Refining an antibody Fv against a Pseudanabaena MerR family regulator

A surface that mixes hydrophobic side chains with charged ones poses two problems at once: a binder must shield the nonpolar parts from water while offering partners to the polar groups it covers. The site studied here was such a surface, formed by helices and loops of a MerR family transcriptional regulator from an unclassified Pseudanabaena. The sequence used may represent only one domain of the protein.

Target: MCTKRDLERKFGIADTTVVRTLKACGLSTRKRRYTAEEVRQFEAARQLFKAGYSVSDVQRYFSLKEVSTDVSYYLQQETD

Starting Fv: VH: QVQLQQPGAELVKPGASVKLSCKASGYTFTNYYIHWVKQRPGHGLEWIGEINPKKGKINYNEKIQKKATLTADKSSSTAFMQLSSLTSEDSAVYYCARSGVLDGFDVWGAGTTVTVSS VL: DILLTQSPAILSVSPGERVSFSCRASQSVYRSLHWYQQRTNGSPRLLIKYANTLASGIPSRFSGSGSGTDFTLSINSVESEDIANYYCQQSSSSSFTFGSGTKLEIK

Backbone model:
Amino acid sequence: MCTKRDLERKFGIADTTVVRTLKACGLSTRKRRYTAEEVRQFEAARQLFKAGYSVSDVQRYFSLKEVSTDVSYYLQQETD
Amino acid sequence: QVQLQQPGAELVKPGASVKLSCKASGYTFTNYYIHWVKQRPGHGLEWIGEINPKKGKINYNEKIQKKATLTADKSSSTAFMQLSSLTSEDSAVYYCARSGVLDGFDVWGAGTTVTVSS
Amino acid sequence: DILLTQSPAILSVSPGERVSFSCRASQSVYRSLHWYQQRTNGSPRLLIKYANTLASGIPSRFSGSGSGTDFTLSINSVESEDIANYYCQQSSSSSFTFGSGTKLEIK
Repeated sequence: MCTKRDLERKFGIADTTVVRTLKACGLSTRKRRYTAEEVRQFEAARQLFKAGYSVSDVQRYFSLKEVSTDVSYYLQQETD
Repeated sequence: QVQLQQPGAELVKPGASVKLSCKASGYTFTNYYIHWVKQRPGHGLEWIGEINPKKGKINYNEKIQKKATLTADKSSSTAFMQLSSLTSEDSAVYYCARSGVLDGFDVWGAGTTVTVSS
Repeated sequence: DILLTQSPAILSVSPGERVSFSCRASQSVYRSLHWYQQRTNGSPRLLIKYANTLASGIPSRFSGSGSGTDFTLSINSVESEDIANYYCQQSSSSSFTFGSGTKLEIK
């Protein structure tokens, strides 16, 4: 179980970025603690943002399919 | 083979409505968004909107007067777009297209030519 | 709404030449920019997704580059079958937009 502050520390990001990432995953921003599954969703969203996907891309990812935290296929796209 | 089938043409009168169909085959319909795109003769492509056929959520192009109502029928793997209050400016080819997760519009229908004439 | 400006409106080149198509976004679209080809009387065809990834079945003479606001589609050796209109499209917001298009002509 992780708090928002734990997510800030774990991912090295500001509180506003934690809130934005939670919204992109479709997770409530009002929860005091997040489950291990919710943290895996959060981590998947962070990986997609680092790969250059937009907030809309991440929101659409979590809306269309059952939640998958394995995003490795989408991280393998080359950038030149 | 993955396909989106659209009727070729629809002839309609001004003020009427038309319901355009887009029948999907060769893939799991609920795993892809369905988009609708308008193209008037001699013009570029204009995105109308999208539907998530699994959850029914719809996004429309907010910069265009709403003419379209998007629906999807999971049991027939068919998406629909109803166009209402038709005028000559609605005469166009209307494409449906799909997009997967984190993908472009990778499969397109052949388009339906809608002609609005008195 | 995100405006995509394509320039020039018409490109006229000889067979075998390299050609580049420009797409500029009115604000950052990150890498969420895609390219389509549309031949006369045909449906659009996805060429490049997410700025630089070649779509399935697209010849390697096509390539894409850019991020943020400035994007380029290139054909390294133009063939006669490449006569078409080319469109960029952004998916970075919930309201997608297409560019106005660039027509490729072969001299």

All structures and verdicts on binding came from computation, and none was tested by experiment. Binder residues are marked HC (heavy chain) or LC (light chain), and unmarked residues belong to the target. Numbering runs sequentially along each chain rather than following an antibody scheme.

In the starting model, HC Leu102 in CDR-H3 lay against Leu48, Tyr53, Asp57, Tyr61 and Tyr74, while HC Val101 met Tyr61 and Leu64. Arg60 formed a salt bridge with HC Glu50 and was flanked by HC Tyr33 and LC Phe96. Asp57 accepted hydrogen bonds from LC Ser32 and LC Tyr50. Each variant was compared with the parent sequence, meaning the best design up to that point.

Variant 1. Changing HC leucine 102 to proline and LC serine 32 to methionine had a strongly negative predicted effect. No reliable complex was obtained, so the new contacts could not be read. Proline lacks leucine's reach toward the target's tyrosines, and methionine cannot donate serine's hydrogen bond to Asp57. Either loss could have contributed.

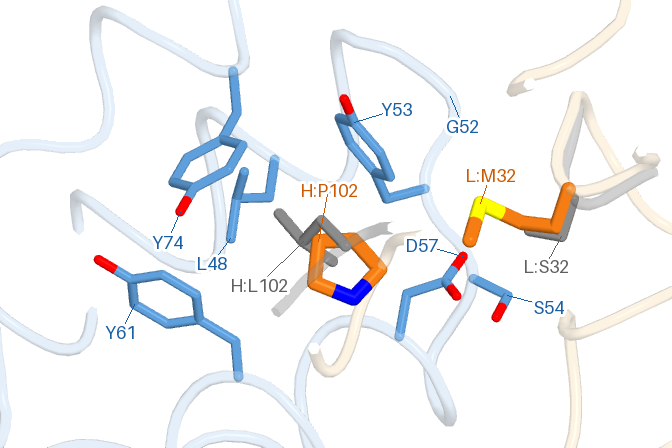
HC leucine 102 to proline and LC serine 32 to methionine are overlaid on the parent's pose near Tyr53, Asp57 and Tyr61, with old side chains gray, new ones orange and target residues blue. In every panel, a dashed line is a polar contact in that particular model; the text counts only contacts that most of the models share.

Variant 2. HC glycine 100 to valine, together with LC phenylalanine 96 to glutamate, was expected to reduce affinity severely. The binder's position became uncertain. The CDR-H3 glycine had only grazed Leu64, but a branched residue may have strained the loop. In CDR-L3, glutamate might seem a natural partner for Arg60, yet it removed the ring that had rested against that arginine.

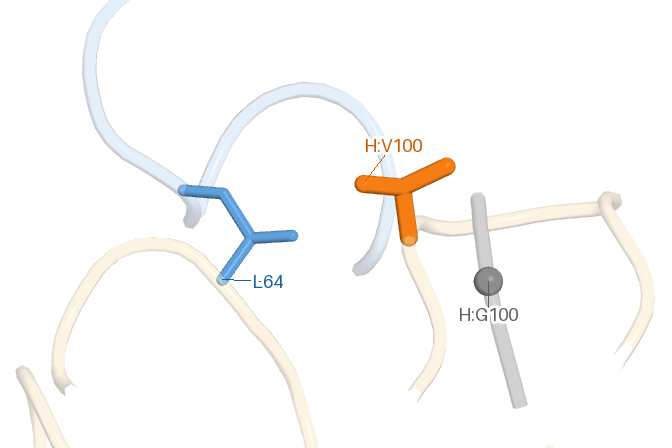
HC glycine 100 to valine is shown beside Leu64.

Variant 3. The pairing of HC valine 101 to isoleucine with LC phenylalanine 96 to valine was predicted to be very harmful. Again the model gave no trustworthy placement. Isoleucine added bulk where valine met Tyr61 and Leu64, while the shorter LC residue may have fallen short of Arg60. Keeping both positions hydrophobic was evidently not enough.

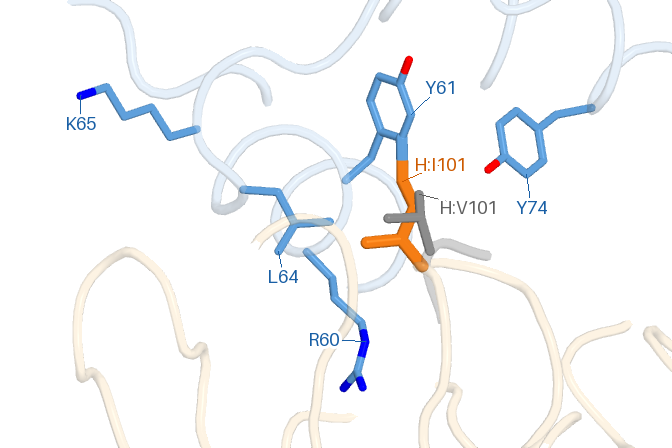
HC valine 101 to isoleucine is shown near Tyr61 and Leu64.

Variant 4. HC leucine 102 to valine, LC tyrosine 50 to glutamine, LC threonine 53 to glycine and LC serine 94 to tryptophan had a negative predicted effect. The valine no longer reached Leu48 or Tyr61. The glutamine only brushed Tyr53 and Asp57, without the former hydrogen bond, and the glycine gave up a marginal contact with Gln77. Tryptophan gained a hydrogen bond to Gln59, but this and other small gains apparently could not offset the losses around Asp57.

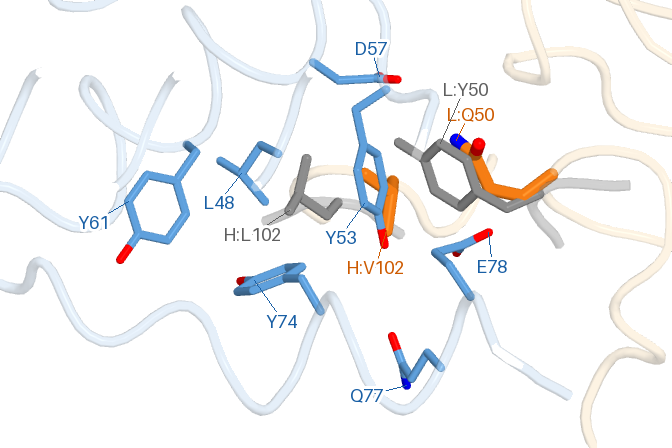
HC leucine 102 to valine and LC tyrosine 50 to glutamine are shown with Leu48, Tyr53, Asp57 and Tyr61.

Variant 5. HC asparagine 31 to leucine and HC tyrosine 33 to isoleucine, both in CDR-H1, were predicted to be harmless, with no clear benefit. HC residue 31 stayed at the fringe of Leu64. The isoleucine preserved contact with Arg60 and Leu64 but could not hydrogen bond to the Arg60 backbone. That bond therefore seemed dispensable, although a new one from LC Ser91 to Asp57 may have compensated.

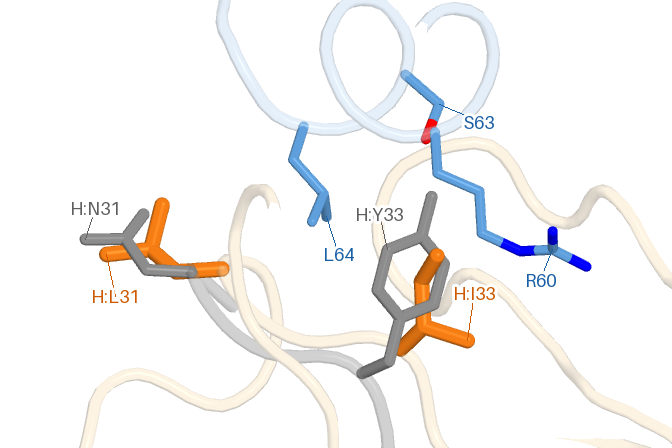
HC tyrosine 33 to isoleucine and HC asparagine 31 to leucine are shown near Arg60, Ser63 and Leu64.

Variant 6. With HC tyrosine 33 to glycine and LC arginine 31 to lysine, expected affinity was essentially unchanged. Glycine surrendered nearly all of the tyrosine's contacts. The CDR-L1 lysine kept the hydrogen bond to the Ala51 backbone and the contact with Gly52, and extended to Tyr53 and Thr79. HC Asn52 also bonded to Ser63, so gains and losses may have balanced.

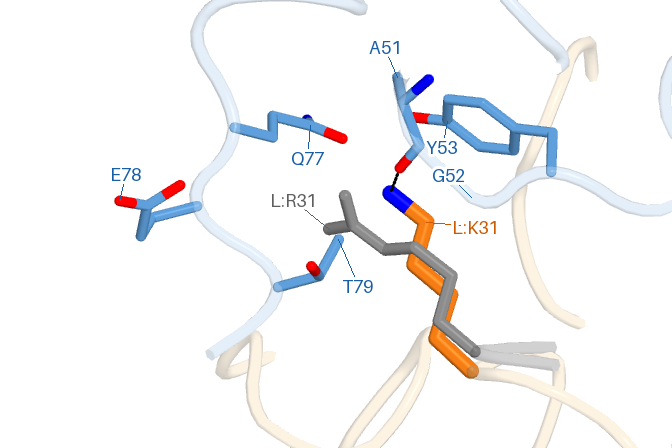
LC arginine 31 to lysine is shown with Ala51, Gly52, Tyr53 and Thr79.

Variant 7. Replacing HC leucine 102 with valine and LC phenylalanine 96 with serine was expected to reduce affinity. The complex could not be modelled with confidence. Both changes removed nonpolar surface, one from the tyrosine-rich patch and the other from beside Arg60, and their shares of the loss could not be separated.

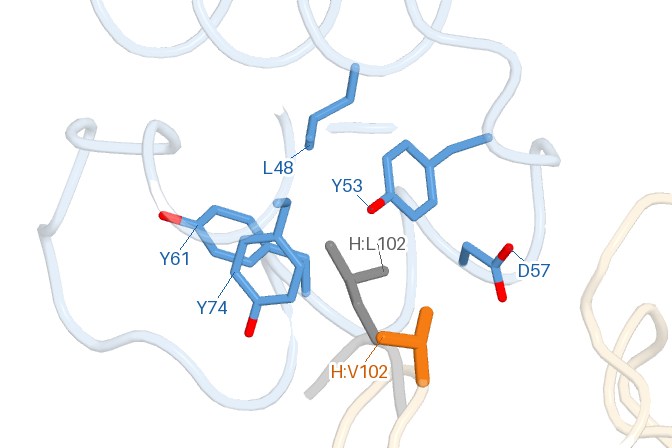
HC leucine 102 to valine is shown among Leu48, Tyr53, Tyr61 and Tyr74.

Variant 8. HC lysine 54 to phenylalanine and HC leucine 102 to tyrosine were predicted to be harmful. The CDR-H2 phenylalanine settled against Leu64 and Lys65, which lysine had scarcely reached. The tyrosine hydrogen bonded to Asp57 and met Arg60, but abandoned leucine's hydrophobic partners. The whole binder shifted, gaining bonds to the Lys65 and Glu66 backbone while LC Arg31 lost Ala51 and Gly52. The patch probably could not accommodate the larger ring.

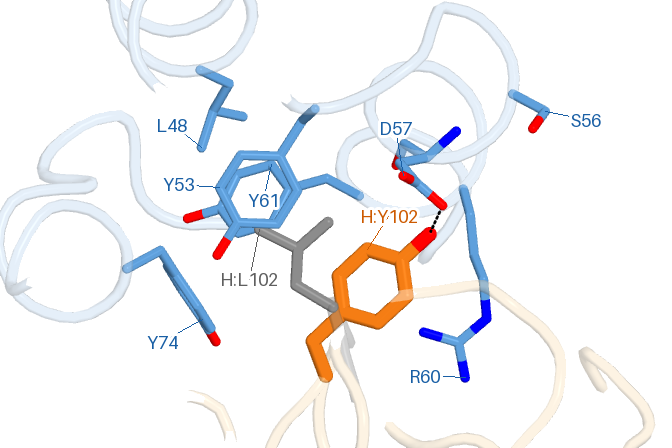
HC leucine 102 to tyrosine is shown with Tyr53, Asp57, Arg60 and Tyr61.

Variant 9. For HC asparagine 52 to glycine, HC leucine 102 to aspartate, LC serine 92 to tyrosine and LC serine 94 to aspartate, the predicted effect was strongly negative. No dependable binding arrangement emerged. A carboxylate at HC position 102 would have faced both hydrophobic residues and the like charge of Asp57, a plausible cause. The tyrosine might also have disturbed the backbone bond from LC Ser92 to Ser54. The other two positions had made only faint contacts.

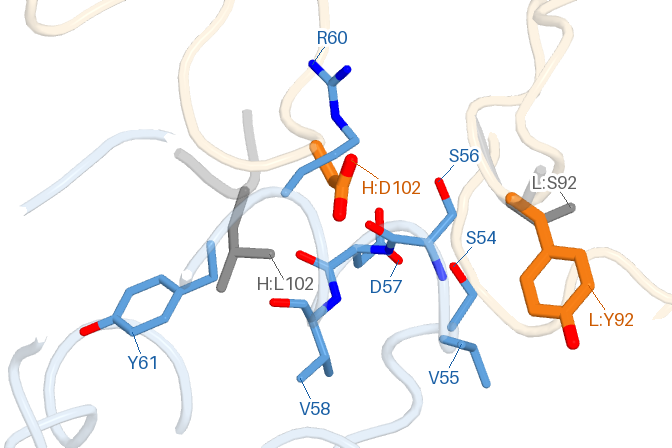
HC leucine 102 to aspartate and LC serine 92 to tyrosine are overlaid on the parent's pose near Ser54, Asp57 and Tyr61.

Variant 10. HC valine 101 to proline and LC arginine 31 to isoleucine were expected to enhance affinity, and this variant became the parent sequence. Proline retained the contacts with Tyr61 and Leu64 and may have stiffened CDR-H3 in a suitable shape. Isoleucine lost the bond to Ala51 but lay against both Gly52 and Tyr53, suggesting that this edge of the site did not require a positive charge. Neither change was tested alone.

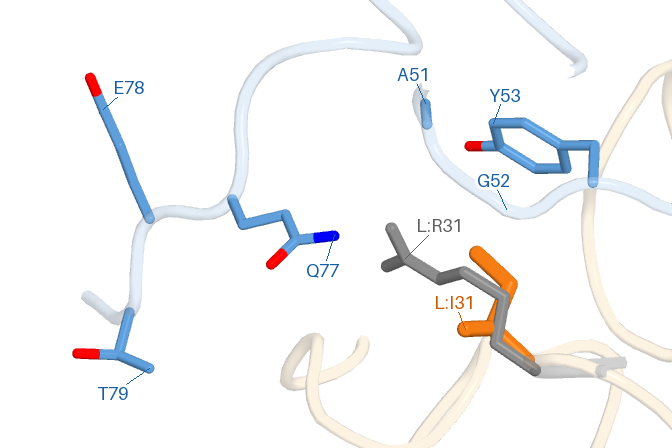
LC arginine 31 to isoleucine is shown beside Ala51, Gly52 and Tyr53.

Variant 11. The predicted effect of HC lysine 54 to isoleucine and LC serine 94 to aspartate was positive, and both were carried forward. Isoleucine reached Lys65, where the lysine had made no lasting contact. Aspartate turned a glancing approach to Ser56 into a hydrogen bond and formed a salt bridge with Arg60. Its presence in variant 9 showed how a poor combination could conceal an acceptable change.

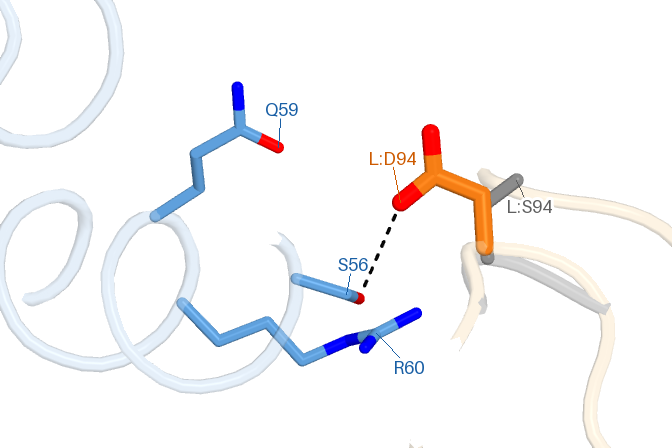
LC serine 94 to aspartate is shown with Ser56, Gln59 and Arg60.

Variant 12. HC tyrosine 33 to phenylalanine, LC tyrosine 50 to tryptophan, LC asparagine 52 to aspartate and LC serine 91 to methionine were expected to reduce affinity sharply. Phenylalanine still met Arg60 and Leu64, though without the hydrogen bond, and the aspartate and methionine made only slight contacts. The CDR-L2 tryptophan left Tyr53 and Asp57 for Tyr73, Tyr74 and Gln76, while CDR-L1 lost its contacts from Gly52 to Ser54. This light-chain rearrangement was the likeliest source of the loss.

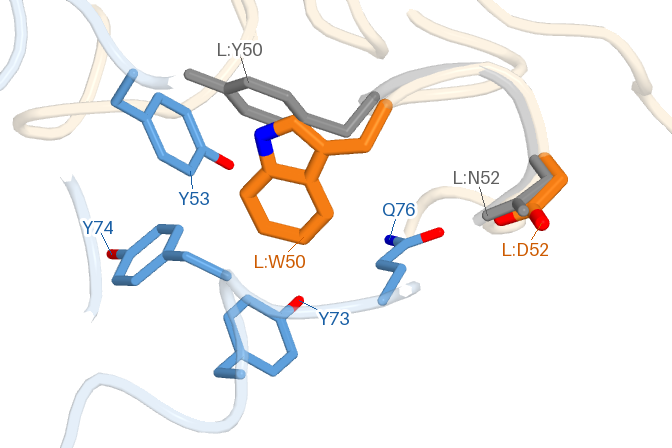
LC tyrosine 50 to tryptophan and LC asparagine 52 to aspartate are shown near Tyr53, Tyr73, Tyr74 and Gln76, with the parent overlaid on the new pose.

Variant 13. LC tyrosine 30 to leucine with LC serine 91 to histidine was predicted to be harmful. Leucine maintained the contact with Ser54, and histidine gained a hydrogen bond to Asp57. However, neighboring LC Ser92 and LC Ser93 lost their backbone bonds to Ser54, Ser56 and Arg60. The larger residue may have won its own bond by displacing CDR-L3.

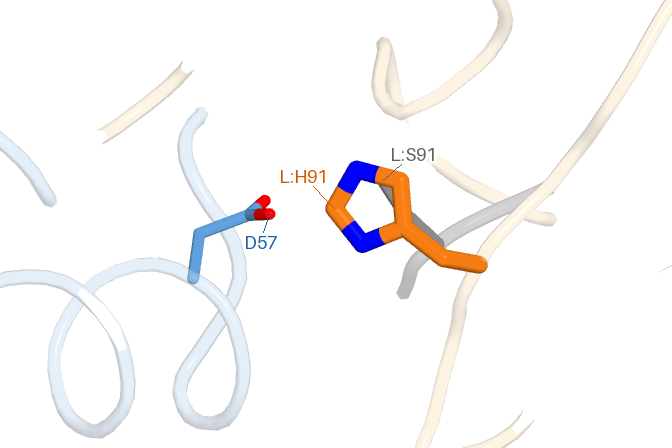
LC serine 91 to histidine is shown beside Asp57.

Variant 14. Combining HC glutamate 50 to tryptophan, LC isoleucine 31 to leucine, LC lysine 49 to asparagine and LC serine 92 to histidine had a large negative predicted effect. Tryptophan touched Arg60 but could not replace the salt bridge. Leucine withdrew from Gly52 and Tyr53, histidine lost the backbone bond to Ser54, and the framework asparagine lost a faint contact with Tyr73. With so many interactions weakened, no single cause could be assigned.

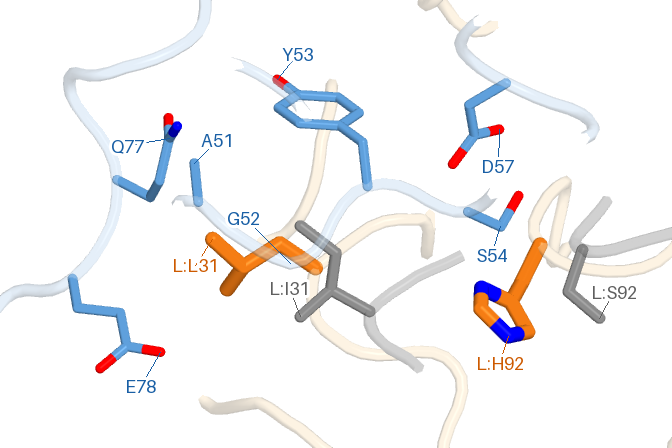
LC isoleucine 31 to leucine and LC serine 92 to histidine are shown near Gly52, Tyr53 and Ser54.

Variant 15. HC tyrosine 33 to leucine, LC tyrosine 30 to glutamine, LC threonine 53 to tyrosine and LC phenylalanine 96 to methionine were predicted to be helpful, and all were retained. Leucine stayed against Arg60 and Leu64, and methionine stayed against Arg60. Glutamine added a hydrogen bond to the Gly52 backbone, and the new LC tyrosine bonded to Tyr73. These gains, with further bonds to Ser56 and Ser63, presumably outweighed the loss of the LC Asp94 salt bridge and the HC Ile54 contact with Lys65.

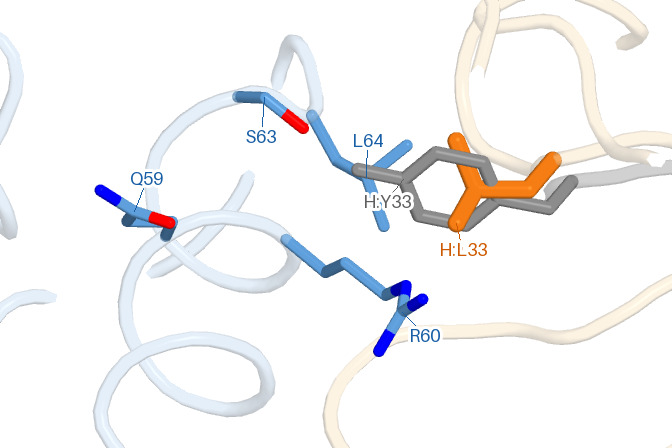
HC tyrosine 33 to leucine is shown near Arg60, Ser63 and Leu64.

The best design was variant 15, which also carried the changes from variants 10 and 11. Its interface was modelled with confidence, and it was predicted to bind far better than the starting Fv.

Final Fv: VH: QVQLQQPGAELVKPGASVKLSCKASGYTFTNYLIHWVKQRPGHGLEWIGEINPIKGKINYNEKIQKKATLTADKSSSTAFMQLSSLTSEDSAVYYCARSGPLDGFDVWGAGTTVTVSS VL: DILLTQSPAILSVSPGERVSFSCRASQSVQISLHWYQQRTNGSPRLLIKYANYLASGIPSRFSGSGSGTDFTLSINSVESEDIANYYCQQSSSDSMTFGSGTKLEIK

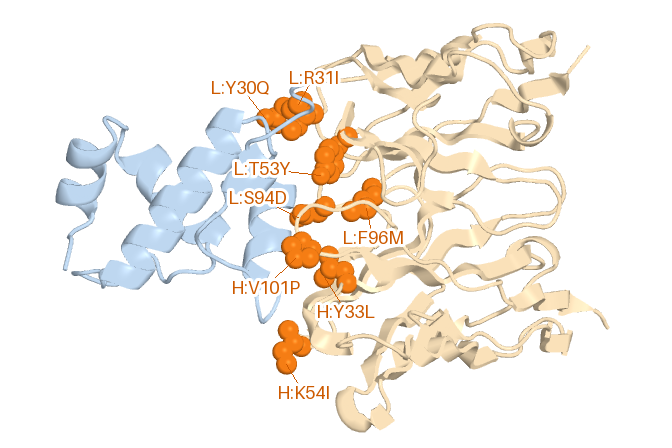
The final complex is shown with the target pale blue, the binder pale orange and the side chains that differ from the start as orange spheres.

The predictions favored a medium-sized hydrophobic residue against Leu48, Tyr53, Tyr61 and Tyr74. Leucine filled this role at HC position 102, and every variant replacing it fared worse, though always with other changes present. Compact nonpolar residues, HC Pro101 and LC Ile31, suited the neighboring surfaces. Asp57 was best served by the hydroxyl groups of LC Ser32, LC Tyr50 and LC Ser91. Arg60 was best matched by the charge of HC Glu50 and a sizeable nonpolar side chain at LC position 96, either phenylalanine or methionine. HC position 33 was more tolerant.

Around this core, the models favored polar partners for Gly52, Ser56 and Tyr73, supplied by LC Gln30, LC Asp94 and LC Tyr53. They argued against short or charged residues at HC position 102 and LC position 96, larger rings at HC position 102 or LC position 50, and bulk at LC positions 91 and 92, where small side chains appeared to let the backbone bond to the target.